Side-chain changes in a helical minibinder for the phosphohistidine phosphatase SixA

This site on SixA mixes acidic side chains with exposed backbone and nonpolar patches, so a binder must cover hydrophobic surface while compensating any polar groups it strips of water. The structures and binding effects described here are computed estimates that await experimental confirmation.

Target sequence: MKTLLLMRHAKSDWGDPRLPDSARPLNARGRRAATALGHWLRAQNLHPDQILCSSSVRTRETCARLKLDTAPDLIDSLYLAEADEMLAVLRRASGDLVLMLGHNPGIAEFAALLVAKAPDHDRFEDYPTGATLLVQFDIADWSALQPGTGSALHFLTPHDLP

Starting binder sequence: HHSRPRSSARAAALRRMARLLRELIRRLRRQLRQLRRELRQQARRHGRRGGTGGDRRRDERLTAREQRIIAALKQAWQAKRLVRRALRRARQHQ

Co-folded model of the target and the binder:
Amino acid sequence: MKTLLLMRHAKSDWGDPRLPDSARPLNARGRRAATALGHWLRAQNLHPDQILCSSSVRTRETCARLKLDTAPDLIDSLYLAEADEMLAVLRRASGDLVLMLGHNPGIAEFAALLVAKAPDHDRFEDYPTGATLLVQFDIADWSALQPGTGSALHFLTPHDLP
Amino acid sequence: HHSRPRSSARAAALRRMARLLRELIRRLRRQLRQLRRELRQQARRHGRRGGTGGDRRRDERLTAREQRIIAALKQAWQAKRLVRRALRRARQHQ
Repeated sequence: MKTLLLMRHAKSDWGDPRLPDSARPLNARGRRAATALGHWLRAQNLHPDQILCSSSVRTRETCARLKLDTAPDLIDSLYLAEADEMLAVLRRASGDLVLMLGHNPGIAEFAALLVAKAPDHDRFEDYPTGATLLVQFDIADWSALQPGTGSALHFLTPHDLP
Repeated sequence: HHSRPRSSARAAALRRMARLLRELIRRLRRQLRQLRRELRQQARRHGRRGGTGGDRRRDERLTAREQRIIAALKQAWQAKRLVRRALRRARQHQ
């Protein structure tokens, strides 16, 4: 049994146009949302043993704000990745509960690709900032992962958090 | 001589367009990855040597290039979404 937390970075700041896209940080709302997502993960007793994080500032800051005990693996190929690139990265994972932090539109497409049935949430298709899917696969190794086989256990956005 | 129905020919054309858009997106993705490697290399040079006026101009050119690639990716992602939506509609009549 393998489990994935698929999270889009929290809301980013557009205030400095001189920054490269990869260097844009979270804004204040995004930092609060990431903190709240970290609280939610602990409340659900979800403790990732591997973190696959896009190398951008906004994904790294989201990860840091979750306050997890596991250090992230920073993966350049996840930055603005397509769904098939995310699939390839995930198939090489070794953890039992993996957190992947990425970007739209690839992350929304990847979430839709993974699940056997879309969760009943009106924001699943557009996957807003901070959106998080918890999905489980009946496999022994990530290398056996097949699209369309995941059981969606939870899907939420920061708006759903107290 | 086999003549395909109009919706089947349209679906084939849409699948071809989707393939071409995937190829374009992959090419843009490769260019972006290469550019990000160059940006990291320049950051290391600045840390060892300190920044100069020439370094700032190079950084500005690389940043502008990155922005153009990301804009092109967004346009290609939009086109791909529209093609996929049209393809779904074409298949619903089967």

The 94-residue binder faces the site with two helices. Each round alters the best design so far, initially the starting one, and is compared with it. Changed residues always belong to the binder.

1. Trp77→Leu/Arg84→Lys alters helix 2, where Trp77 rests on target Leu80 and Pro105 and hydrogen-bonds to Glu82, and Arg84 pairs with target Glu109. It seems from the prediction that the pair is strongly unfavorable to binding. No reliable pose emerges. Losing the indole or the guanidinium could be responsible.

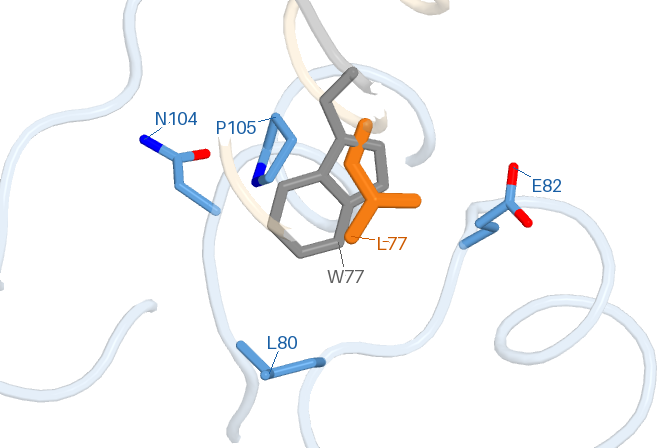
Trp77→Leu beside target Leu80, Glu82 and Pro105, with the old side chain gray, the new one orange and target residues blue. Each close-up shows one of several predicted models, with close polar atoms joined by dashes; a bond that most other predictions lack is treated as absent in the text.

2. Arg36→Ala truncates a helix 1 residue that hydrogen-bonds to target Ser55, pairs with Asp76 and lies against Tyr79. The change likely leaves predicted complex formation about the same, and is not kept. Ala36 makes no lasting contact, while binder Glu66 gains packing on target Asp21. The arginine appears dispensable despite its many partners.

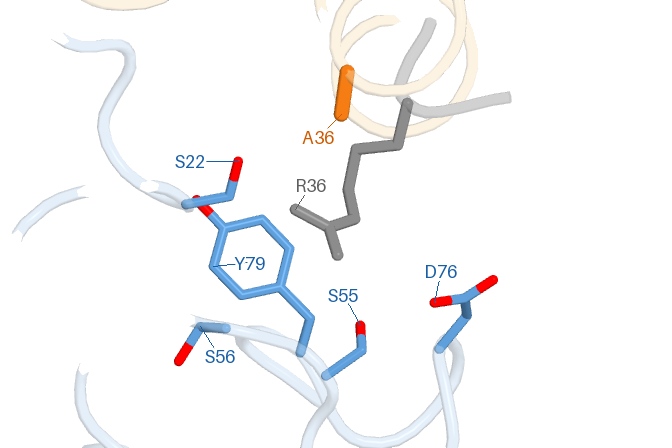
Arg36→Ala near target Ser55, Asp76 and Tyr79.

3. Arg10→Pro replaces a helix 1 residue with no persistent target contact. The computed reading is a probable gain in affinity, and the change is kept. Pro10 is also clear of the target. Binder Arg26 loses its salt bridge to target Asp84, and binder Arg29 its bond to the target Ser77 backbone, so the contacts do not explain the gain.

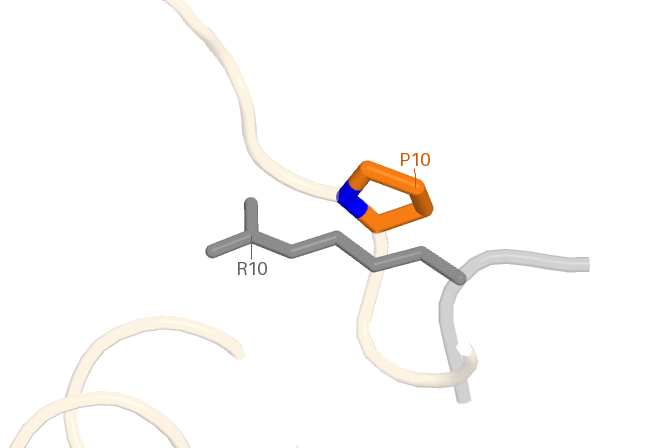
Arg10→Pro, with no target residue close enough to draw.

4. Arg36→Lys/Lys80→Leu alters the contact with target Ser55, Asp76 and Tyr79 and, on helix 2, a lysine bridging target Glu82 and Glu109. The combination appears highly unfavorable to modelled binding. The binder has no dependable placement. Leucine cannot pair with carboxylates, a plausible cause, although neither change is tested alone.

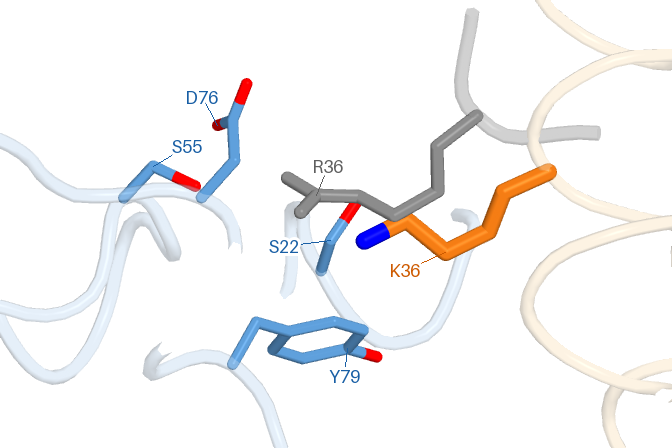
Arg36→Lys near target Ser55, Asp76 and Tyr79.

5. Thr63→Phe/Glu66→Leu alters helix 2, where Thr63 grazes target Arg18 and Pro20, and Glu66 packs against target Pro20 and Asp21 and hydrogen-bonds to the latter's backbone. The pair is predicted to disfavor complex formation greatly. The binder adopts another pose, with Phe63 on target Trp14 and Arg24 and Leu66 on Asp21. Added bulk or the lost hydrogen bond may displace it.

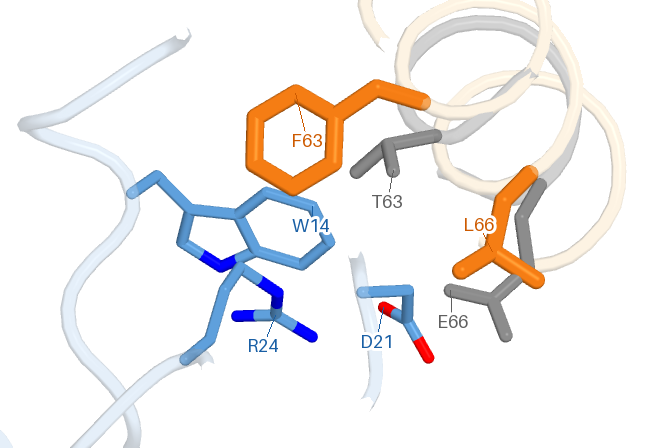
Thr63→Phe/Glu66→Leu near target Trp14, Asp21 and Arg24, with the old binder laid onto the new pose.

6. Arg36→Lys/Trp77→Leu alters the residues facing target Ser55, Asp76 and Tyr79, and target Leu80, Glu82 and Pro105, respectively. The estimate is a probable loss in affinity. Lys36 holds no steady contact, and Leu77 packs on target Glu82 and Pro105 without the hydrogen bond or the Leu80 contact. Binder Arg29 switches from target Glu85 to Glu82, and binder Lys80 releases target Glu109. Since alanine is tolerated at position 36, the missing tryptophan is the likelier cause.

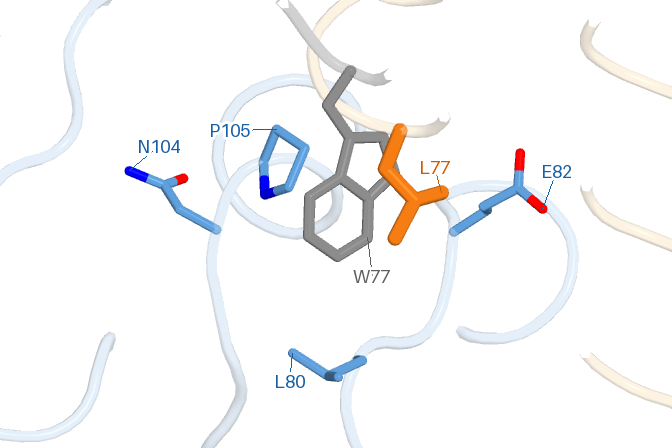
Trp77→Leu beside target Leu80, Glu82 and Pro105.

7. Leu32→Lys replaces a helix 1 residue in light contact with target Tyr79 and Leu80. In the model, this seems very unfavorable to binding. No convincing complex forms, perhaps because a charge is costly to bury beside these hydrophobic side chains.

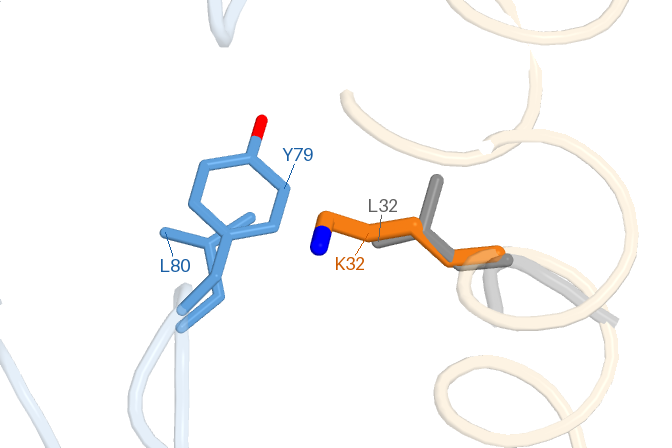
Leu32→Lys near target Tyr79 and Leu80, with the variant laid onto the earlier pose.

8. Arg40→Leu removes the helix 1 residue's salt bridge to target Asp76. The change likely disfavors computed complex formation by a wide margin. The pose becomes uncertain, suggesting that this ion pair anchors the helix in a way that the one from binder Arg36 does not.

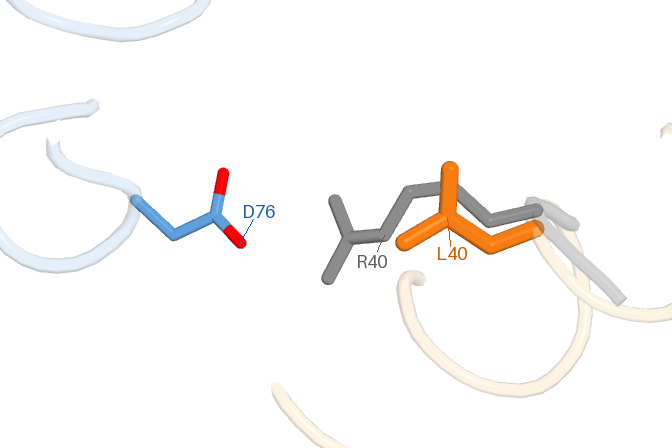
Arg40→Leu near target Asp76, with the variant laid onto the earlier pose.

9. Arg29→Ala truncates a helix 1 residue that hydrogen-bonds to the backbone of target Tyr79 and Leu80 and pairs with Glu85. The prediction is a probable large loss in affinity. No well-defined pose remains. A guanidinium can serve backbone carbonyls and a carboxylate at once, which a methyl group cannot.

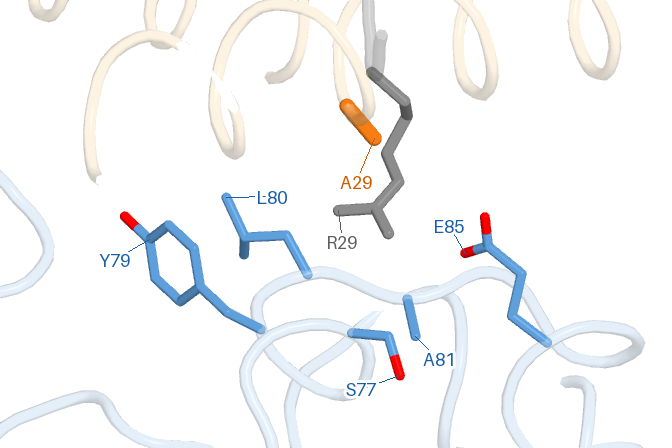
Arg29→Ala near target Tyr79, Leu80 and Glu85.

10. Glu66→Leu, now alone, replaces the residue lying on target Pro20 and Asp21 and bonded to the Asp21 backbone. It appears severely unfavorable to predicted binding. The binder cannot be placed with confidence, so the backbone hydrogen bond probably matters. This change could by itself account for round 5.

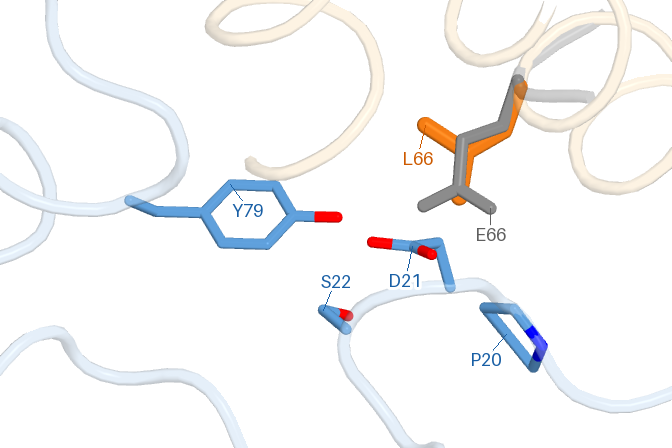
Glu66→Leu near target Pro20, Asp21 and Ser22, with the variant laid onto the earlier pose.

11. Thr63→Ile replaces the residue that only brushes target Arg18 and Pro20. The change is expected to favor complex formation, and is carried forward. Ile63 packs against both residues. It keeps threonine's β-branching while offering more nonpolar surface, which plausibly suits the proline ring and the aliphatic stem of the arginine.

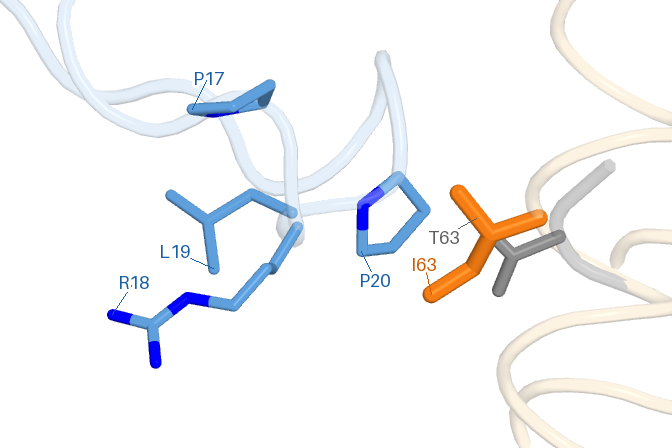
Thr63→Ile beside target Arg18 and Pro20.

12. Trp77→Phe shrinks the aromatic residue that covers target Leu80 and Pro105 and bonds to Glu82. The computed result is probably a steep loss in affinity. Phe77 packs on target Glu82 and Pro105 but misses Leu80 and donates no hydrogen bond. Binder Lys80 again loses target Glu109. As with leucine, the inference is that the indole's size, its NH or both are needed.

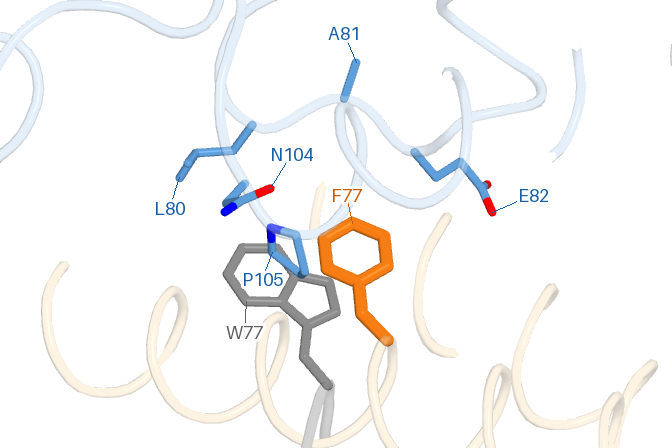
Trp77→Phe beside target Leu80, Glu82 and Pro105.

13. Arg33→Leu/Arg36→His replaces two helix 1 arginines, the first paired with target Glu85 and the second touching target Ser55, Asp76 and Tyr79. Together they seem favorable to modelled binding, and both are kept. Leu33 lies on target Ser77, while His36 retains the Ser55 hydrogen bond and packs on Asp76 and Tyr79. Binder Leu32 gains packing on target Leu80, and binder Glu66 a bond to the target Ser22 backbone. Shorter side chains may seat the helix better, but neither can be credited separately.

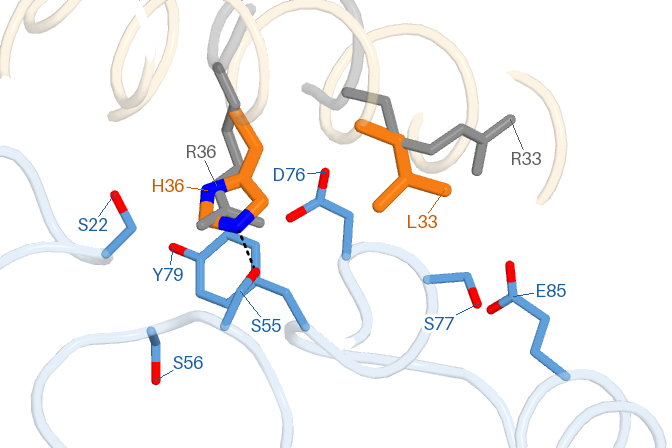
Arg33→Leu/Arg36→His near target Ser55, Asp76, Ser77, Tyr79 and Glu85.

14. Leu73→His replaces a helix 2 residue without sustained target contact. It likely disfavors predicted complex formation heavily. His73 reaches target Leu80, but binder Leu32 loses target Tyr79 and Leu80, and binder Arg29 loses its bond to the Leu80 backbone. New salt bridges from binder Arg26 to target Glu82 and Asp84 do not compensate. The polar ring may disturb the neighboring hydrophobic packing.

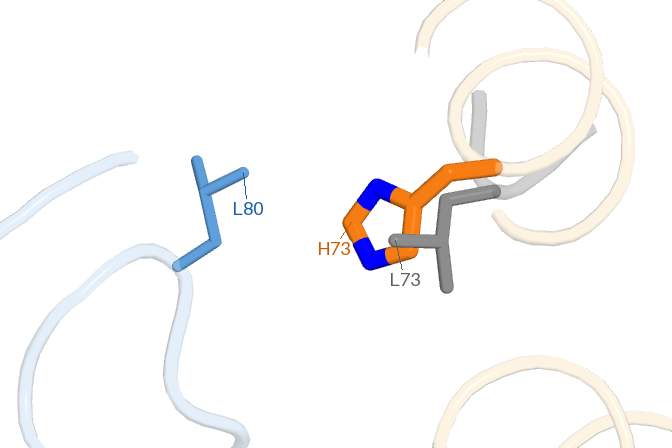
Leu73→His beside target Leu80.

15. Arg29→Glu reverses the charge of a residue that now bonds to the backbone of target Ser77, Tyr79 and Leu80, packs on Glu82 and pairs with Glu85. The estimate is probably a major loss in affinity. The binder shifts to a different pose, with Glu29 against target Pro105. Like alanine, glutamate cannot donate these hydrogen bonds, and the acidic surroundings presumably repel it.

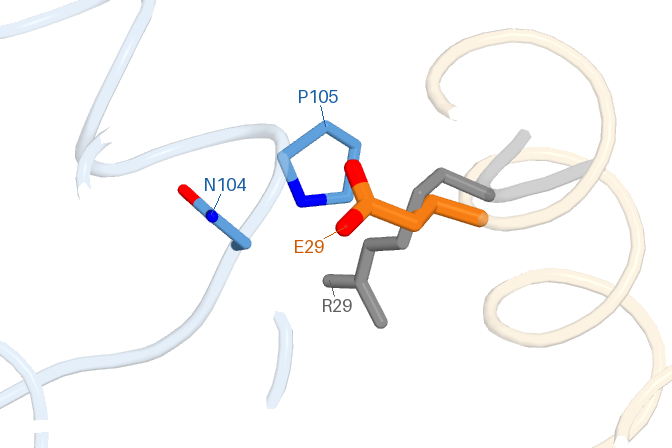
Arg29→Glu near target Asn104 and Pro105, with the old binder laid onto the new pose.

The best design overall comes from round 13 and carries Arg10→Pro/Arg33→Leu/Arg36→His/Thr63→Ile. It has a confidently modelled interface and is predicted to bind far better than the starting design.

Final binder sequence: HHSRPRSSAPAAALRRMARLLRELIRRLRRQLLQLHRELRQQARRHGRRGGTGGDRRRDERLIAREQRIIAALKQAWQAKRLVRRALRRARQHQ

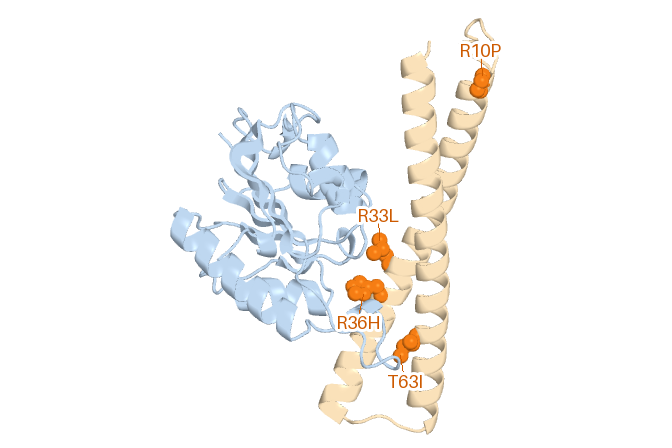
The final complex, with the target pale blue, the binder pale orange and side chains that differ from the start as orange spheres.

On binder helix 1, the predictions favor arginine at 29, for the target's Ser77, Tyr79 and Leu80 backbone and Glu85, and at 40, for target Asp76. Between them, they favor a nonpolar residue at 32 and the combination of Leu33 and His36 over two further arginines. On helix 2, they favor isoleucine at 63 against target Pro20, glutamate at 66 for the target Asp21 and Ser22 backbone, and tryptophan at 77 across target Leu80, Glu82 and Pro105. Binder Lys80 and Arg84 supply positive charge near target Glu109, although each is tested only alongside another change. Binder Pro10 is favored for reasons the contacts leave open. The predictions argue against lysine at 32 or histidine at 73, both near target Leu80, against shrinking binder Trp77, and against replacing binder Arg29, Arg40 or Glu66 with side chains that cannot make their polar bonds.